Interviewer: The target is an SMI1/KNR4 family protein from Pseudomonas: MSRLEKLLSISGEPLALPDTLDARSRDLAGTRADELESLLLRRNGFYAFESALHVFATGATAPGSESSLQQWNAPELWRFEFPELEEAPVLFFAEDVFGVQFCLRQGQVHTFEPETGKFEYLADDLEGWAAEILADYKFLTGWPLANAWQALHGPLAQGQRLLPITGFAFGGAFAVENLRTGDAIEGMRYRGYIAQQMKGMAAGTVVKLTVS

The starting design is a 93-residue minibinder: MEELRVVEFEERVEESEDGEGERLVAVYRFSDGDEIIIEREGNEIYLYPRNFEALRDALYARRRALFERAERGEKSLFSEPPEDAPEQYVEVL

Predicted starting complex, target first:
């Protein structure tokens, strides 16, 4: 059994009927476009690990109250908060419970952390990505906090993620009392705005950031 | 390229410089010899990177350390946010 097959075997129901990638998504995915399309034809979007992992469904219309893959990657949704994303193709296809993104970039799978704008290599392809998820799911999906938060507050709704009240970058703890449910799109926009304020600072600069 | 990792961590409570309250301090030291200091005083949070060019990498590396502490059940002095919206500062040393 492949690692992708194993991941699917423990994942939730498809979010939408099988569908293909649109032209823009294929362009952004680059050499991994056929591979991602094959996955989504087998299961078009899904949640796993008690909502901690979210794989976006491809399609022209949103599945329920969350973005489709096509919408999630539209320039006007949240990518505009990270101008460097227009420098090279990148397709965001999945996310952890906090909204850390999994993306296809440079023919590989990377994570993208929105509090900092940092890309980090994760795997060479989707089979490798599934292997990493299965081997390190607590960290890579945030499952322990997803589980604990939902035990106290009930299920996360579609389109919502667990967002830190005090950003992890600013010392906020991985603890349920530092988490709130928030809209996934607004969470990316807000963190992108903060990340841009930190960019380009010179030595001797002091910047005050207000979190509201 | 070797991933930047936290190799040392501490949290402490200090008296504020003016004597009017408490200051929470966290220090993270990294595998490349760099460090970040985070201070919280009242509703204000200050971030002091020693190497601003590596700030993104350092903050990302610290994320795993924070997660591992939480998995061990270690309580953090920073677990509860301030009642009011916190103000966060970045100061380049």
């Amino acid at each position: 059994m492949s690692r992708l097959e194993k991941l699917l075997s423990i994942s939730g129901e498809p979010l939408a009927l099988p569908d293909t990638l649109d032209a823009r998504s294929r362009d952004l995915a680059g050499t991994r476009a056929d591979e991602l399309e094959s996955l989504l034809l087998r299961r078009n979007g899904f949640y796993a690990f008690e909502s901690a992992l979210h794989v976006f469904a491809t399609g022209a219309t949103a599945p329920g109250s969350e973005s489709s893959l096509q919408q999630w990657n539209a320039p006007e949704l949240w990518r505009f908060e990270f101008p460097e994303l227009e420098e090279a193709p990148v397709l965001f296809f999945a996310e952890d419970v906090f909204g850390v993104q999994f993306c296809l970039r440079q023919g590989q799978v990377h994570t993208f952390e929105p509090e900092t704008g940092k890309f980090e290599y994760l795997a060479d392809d989707l089979e490798g990505w599934a292997a990493e998820i299965l081997a390190d799911y607590k960290f890579l999906t945030g499952w322990p906090l997803a589980n604990a938060w939902q035990a106290l507050h009930g299920p996360l709704a579609q389109g919502q993620r667990l967002l830190p009240i005090t950003g992890f970058a600013f010392g906020g703890a991985f603890a349920v009392e530092n988490l709130r449910t928030g809209d996934a799109i607004e969470g990316m926009r807000y963190r992108g705005y903060i990340a841009q304020q930190m960019k380009g600072m010179a030595a001797g600069t002091v910047v005050k950031l207000t979190v509201s | 390229m070797e991933e930047l990792r936290v190799v040392e961590f501490e949290e402490r409570v200090e008296e504020s410089e003016d004597g009017e309250g408490e200051r929470l301090v966290a220090v993270y030291r990294f595998s490349d010899g760099d460090e970040i200091i985070i201070e919280r005083e009242g509703n204000e949070i200050y971030l002091y990177p020693r190497n601003f060019e590596a700030l993104r990498d350092a903050l990302y590396a610290r994320r795993r350390a924070l997660f591992e502490r939480a998995e061990r059940g270690e309580k953090s002095l920073f677990s509860e946010p301030p009642e009011d919206a916190p103000e966060q500062y970045v100061e380049v040393l």

Where do they meet?

Designer: The binder's helix lies across target Lys118, Asp136, Phe139 and Phe174. Its strands meet Phe170 and Met198, and a long loop reaches toward Glu177 and Val211. All structures and binding outcomes here are predictions from a modeled interface, not measurements.

Interviewer: The first round combines R56Y in the helix, Y89W in the long loop and V92L in the last strand. What happens?

Designer: Predicted binding holds steady. Binder Tyr56 trades target Lys118 for Met198, Trp89 forms a backbone hydrogen bond with target Ser212, and Leu92 reaches target Gln197 and Leu209. Other contacts slip, and the starting design remains the parent, our best so far.

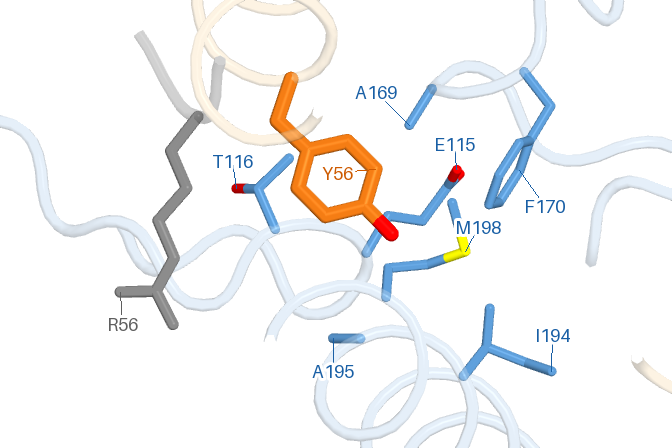
R56Y near target Thr116 and Met198, with the old side chain gray, the new one orange and target residues blue. Dashes in these pictures mark polar contacts in a single prediction; only those that persist from model to model count as bonds in the text.

Interviewer: What about E80K in the long loop?

Designer: Predicted binding is essentially unchanged. Binder Glu80 rests against target Glu177, so reversing its charge looks attractive, but Lys80 finds no lasting partner. The parent stays.

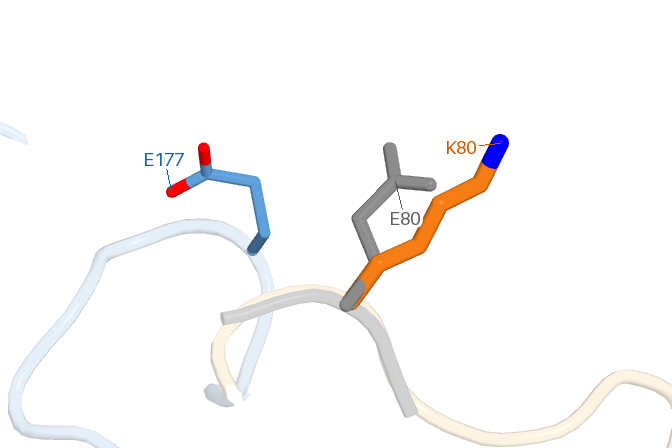
E80K beside target Glu177.

Interviewer: And Y89F, in the same loop?

Designer: It is neutral in the prediction and is not kept. Binder Tyr89 only grazes the target, while Phe89 lies against target Thr210 and makes a backbone hydrogen bond to it. The hydroxyl seems dispensable.

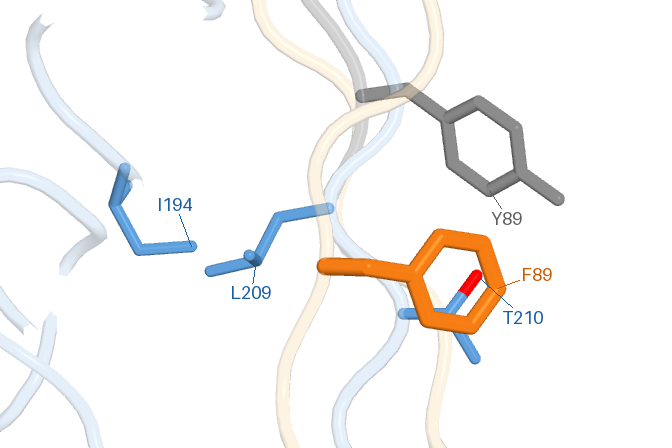
Y89F near target Leu209 and Thr210, with the old binder overlaid on the new pose.

Interviewer: How does the loop edit P86K fare?

Designer: It is predicted to improve binding and joins the parent. Binder Pro86 brushes target Thr210 and Val211, and Lys86 merely brushes Ser212. Removing proline's backbone constraint may help the loop settle, since binder Val92 now meets target Met201.

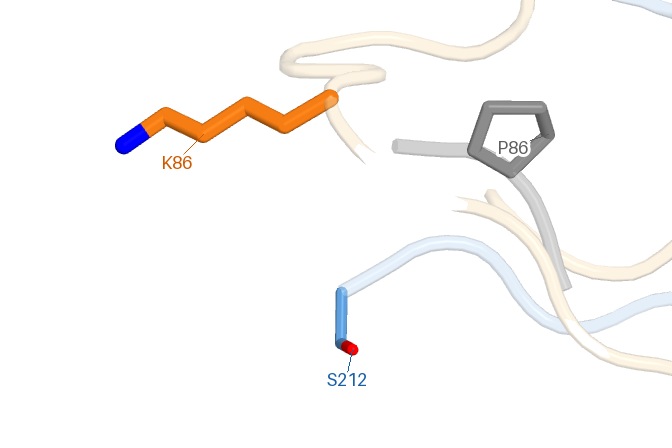
P86K near target Ser212, with the old binder overlaid on the new pose.

Interviewer: What does L47F do in the fourth strand?

Designer: Predicted binding stays level, as does the parent. Both binder residues touch target Phe170 and Val207 and keep the backbone hydrogen bond to Val207. This greasy patch apparently accepts either hydrophobic shape.

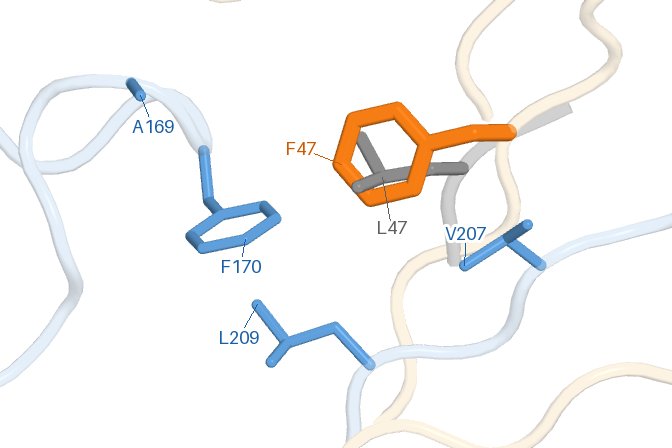
L47F beside target Phe170 and Val207.

Interviewer: And E44Y, along that strand?

Designer: That is a predicted loss, so it is dropped. Binder Glu44 forms a salt bridge with target Lys208. Tyr44 still touches the lysine but cannot pair with its charge, which may explain the cost.

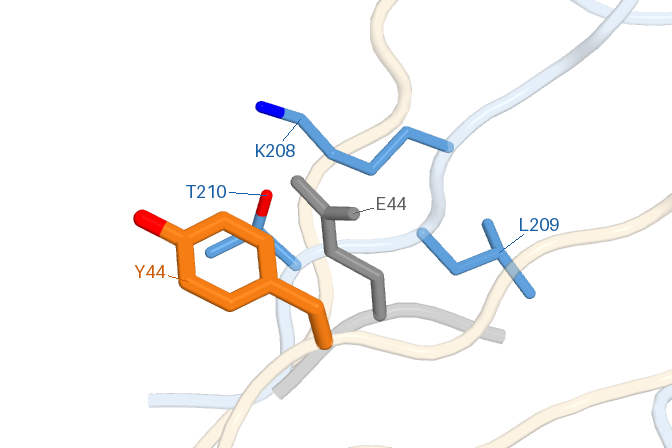
E44Y beside target Lys208.

Interviewer: What comes of S79A in the long loop?

Designer: A large predicted gain, and it enters the parent. Binder Ser79 and Ala79 both only skim target Ala173, Ala175, Glu177 and Asn178. Helix contacts shift, with binder Tyr60 meeting target Phe139, but the local contacts do not explain the gain.

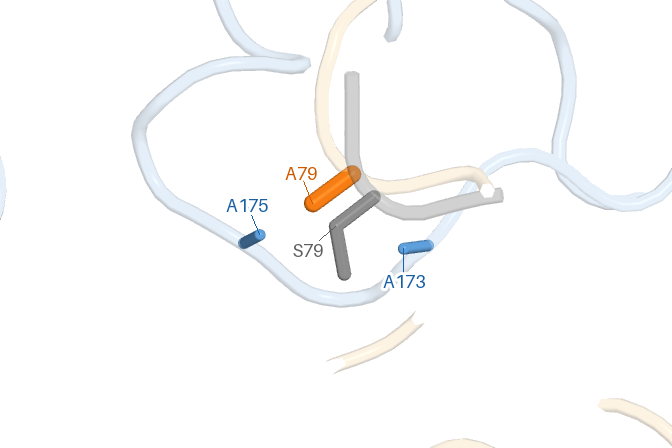
S79A near target Ala173 and Ala175.

Interviewer: Suppose E44D comes with the loop edits F78Y and A85E?

Designer: Together they are predicted to impair binding sharply, and are discarded. The shorter binder Asp44 loses the salt bridge to target Lys208, Tyr78 remains peripheral, and Glu85 loses alanine's faint contacts. Binder Ile38 and Ile45 also leave target Phe170. No single edit can be blamed.

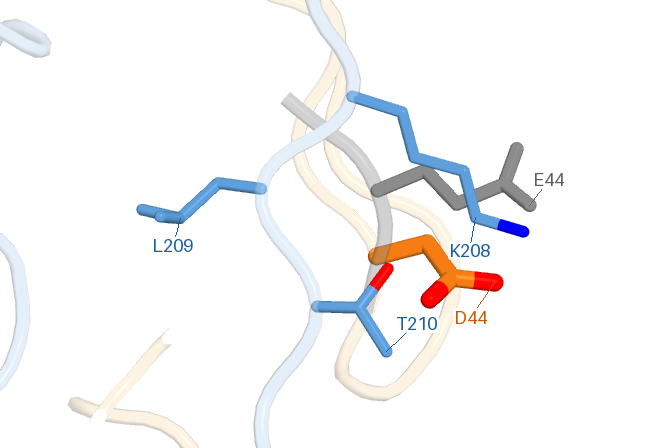
E44D near target Lys208 and Leu209.

Interviewer: What about D84E in the loop?

Designer: It brings a large predicted loss, so the parent stands. Binder Asp84 grazes target Val211, and Glu84 grazes Ser212. Binder Ile45 loses target Phe170 and Tyr60 loses Phe139, suggesting a wider shift, though why one methylene would cause it is unclear.

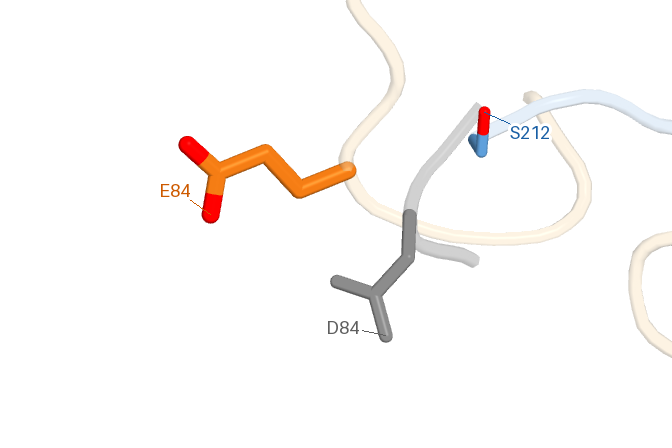
D84E near target Ser212.

Interviewer: How does E80K behave on this parent?

Designer: Here it is predicted to impair binding severely, and is left out. Binder Glu80 touches target Glu177 despite their like charges, whereas Lys80 hardly reaches it and forms no salt bridge. The same edit was neutral earlier, so the surrounding loop probably matters.

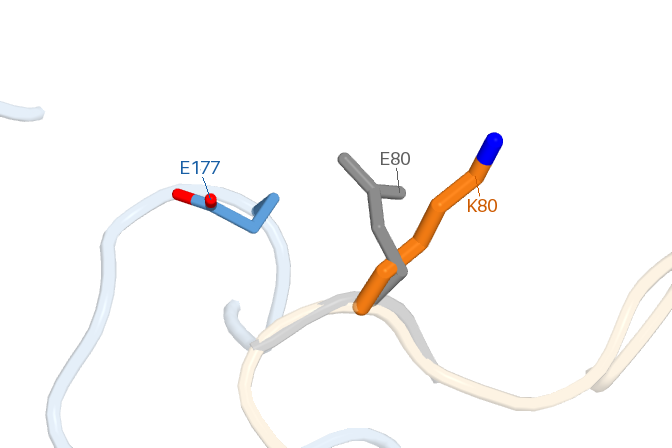
E80K and target Glu177.

Interviewer: And Q88N, further along the loop?

Designer: The predicted loss is large, and the parent is unchanged. Binder Gln88 lies against target Tyr190, while the shorter Asn88 meets Leu209 instead. That switch alone is an uncertain explanation.

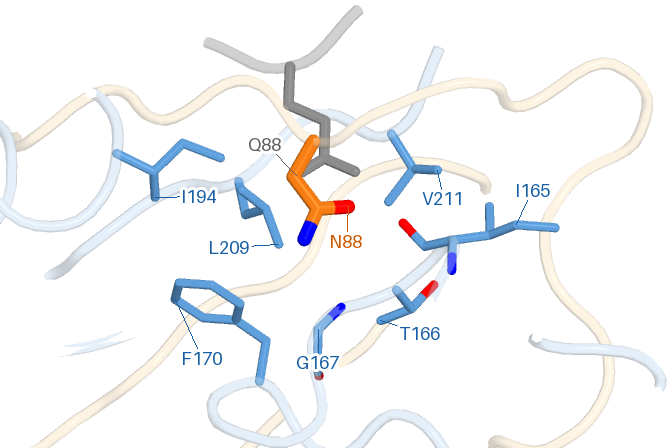
Q88N near target Ile194, Leu209 and Val211.

Interviewer: What if Q88N comes with N51S, just before the helix, and A58S within it?

Designer: The trio is predicted to improve binding and is carried forward. Binder Asn88 now skims target Arg180 and Tyr190, position 51 stays marginal near target Met201, and position 58 has no stable contact either way. Binder Leu55 regains target Met198. The serine edits evidently change how Asn88 is accommodated, but their contributions cannot be separated.

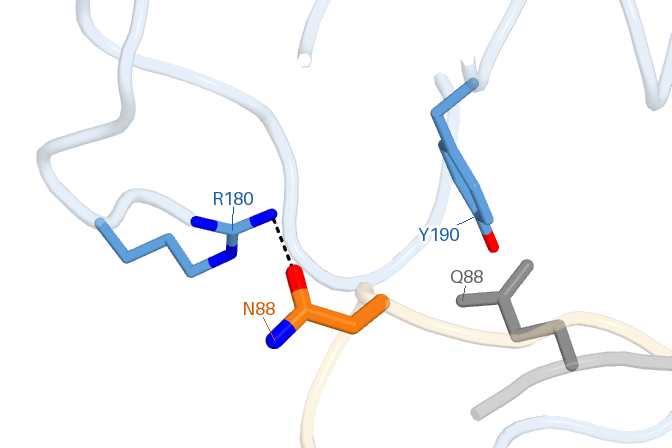
Q88N near target Arg180 and Tyr190, with the old binder overlaid on the new pose.

Interviewer: What follows from A65F in the helix, Y89L in the loop and V90L in the last strand?

Designer: A predicted loss, so none is kept. Binder position 65 stays off the interface. Leu89 gives up Tyr89's backbone hydrogen bond to target Thr210, and Leu90 loses Val90's contacts with target Tyr190 and Ile194. Binder Asn43 also loses its bonds to target Leu209, suggesting this edge loosens.

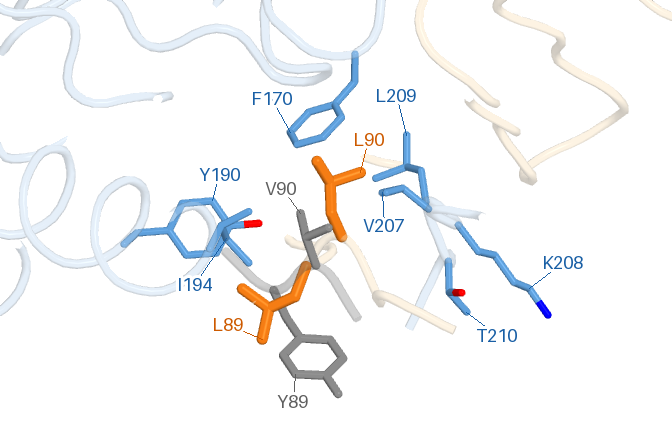
V90L and Y89L near target Tyr190, Ile194 and Thr210.

Interviewer: And K86D with V90F and V92A?

Designer: They are predicted to impair binding and are set aside. Binder position 86 remains peripheral. Phe90 trades target Tyr190 and Ile194 for Gln197 and Met198, while the small Ala92 loses Gln197. Valine may fit position 90 better than larger residues, though neither round isolates it.

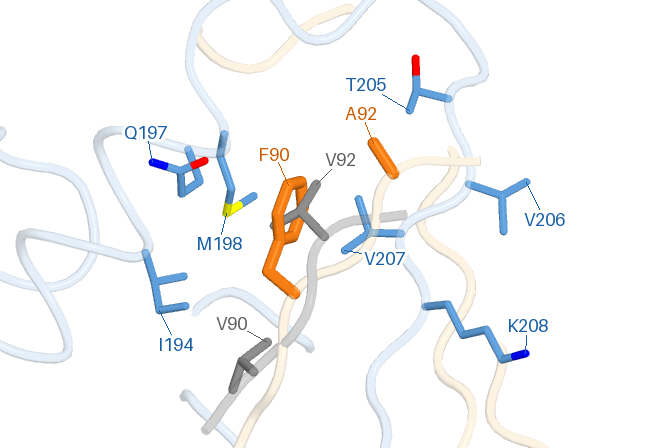
V90F and V92A near target Ile194, Gln197 and Val207.

Interviewer: How about F52Y and F67Q in the helix, with E87Q in the loop?

Designer: The result is a predicted loss, and the parent stays. Binder Tyr52 gains a hydrogen bond to target Thr116's backbone but loses Met201. Gln67 loses target Lys138, and Gln87 swaps a salt bridge with target Arg180 for a hydrogen bond to Ser212. The new bonds may not repay the lost packing and charge pairing.

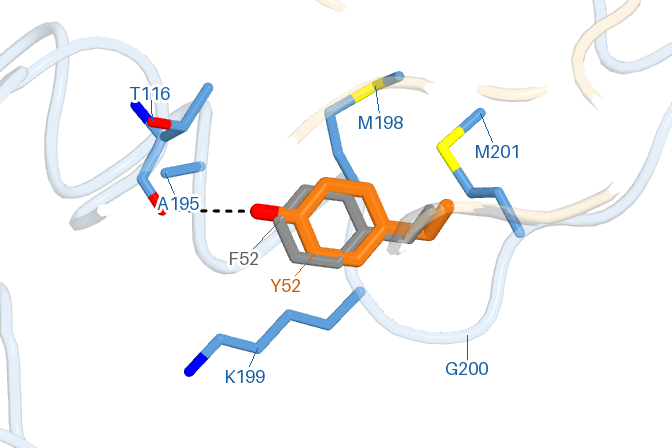
F52Y near target Thr116, Met198 and Met201.

Interviewer: What does E71N do at the helix's end?

Designer: Predicted binding hardly moves, and it is not adopted. Binder Glu71's salt bridge to target Lys138 fades to a glancing contact. That pair seems to add little, perhaps because water competes for it.

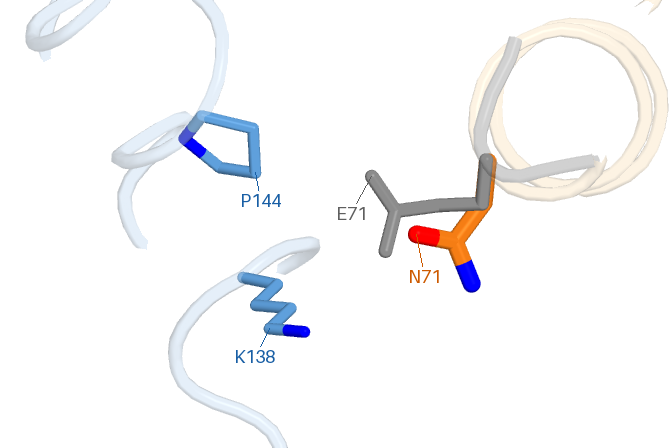
E71N near target Lys138 and Pro144.

Interviewer: And N43H before the fourth strand, L47R within it and R56A in the helix?

Designer: The combination is predicted to impair binding and is dropped. Binder His43 loses Asn43's hydrogen bonds to target Leu209. Arg47 abandons target Phe170, Met201 and Val207, along with backbone bonds to Gly204 and Thr205. Ala56 still touches target Thr116 and Lys118. A charge plausibly suits that greasy patch poorly, but the edits are not separated.

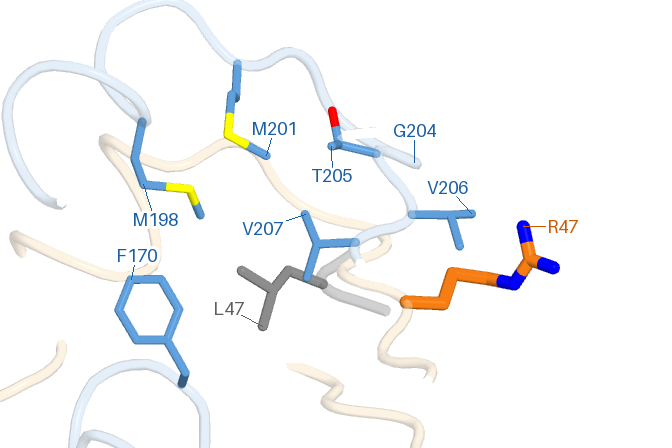
L47R near target Phe170, Met201 and Val207.

Interviewer: Which design comes out best?

Designer: The one carrying N51S, A58S, S79A, P86K and Q88N, with a confidently modeled interface and a large predicted gain over the start: MEELRVVEFEERVEESEDGEGERLVAVYRFSDGDEIIIEREGNEIYLYPRSFEALRDSLYARRRALFERAERGEKSLFAEPPEDAKENYVEVL

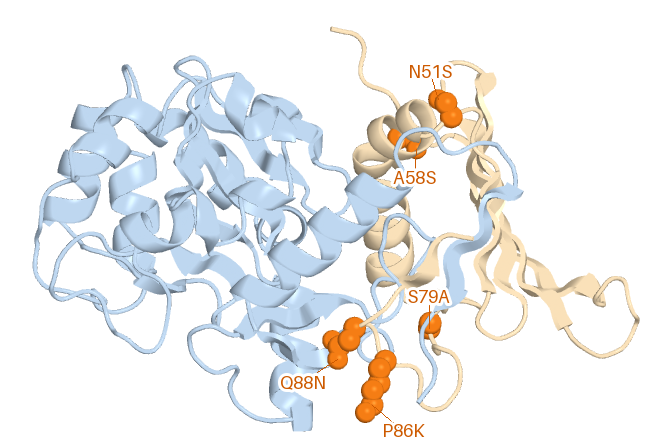
The final complex, with the target pale blue, the binder pale orange and side chains differing from the start as orange spheres.

Interviewer: What does this target want from a binder?

Designer: The predictions favor backbone pairing with target residues 204 to 210, through binder Asn43, Ile45, Leu47, Tyr89, Glu91 and Leu93. They favor hydrophobic side chains at binder 38, 45 and 47 against target Phe170, at 52 and 55 against Met198 and Met201, and valine at 90 against Tyr190. On the helix, binder Tyr60 and Phe67 cover target Phe139, while Asp57, Arg63 and Arg64 pair with target Lys118, Asp96 and Asp136, although most of these are never edited.

The predictions also favor keeping binder Glu44, Glu80 and Asp84, with alanine at 79 and lysine at 86, and Asn88 only alongside the two serine edits. They argue against edit sets that disturb the strand pairing or put charge into the hydrophobic patch, and against assuming that a lightly touching loop residue is free to change.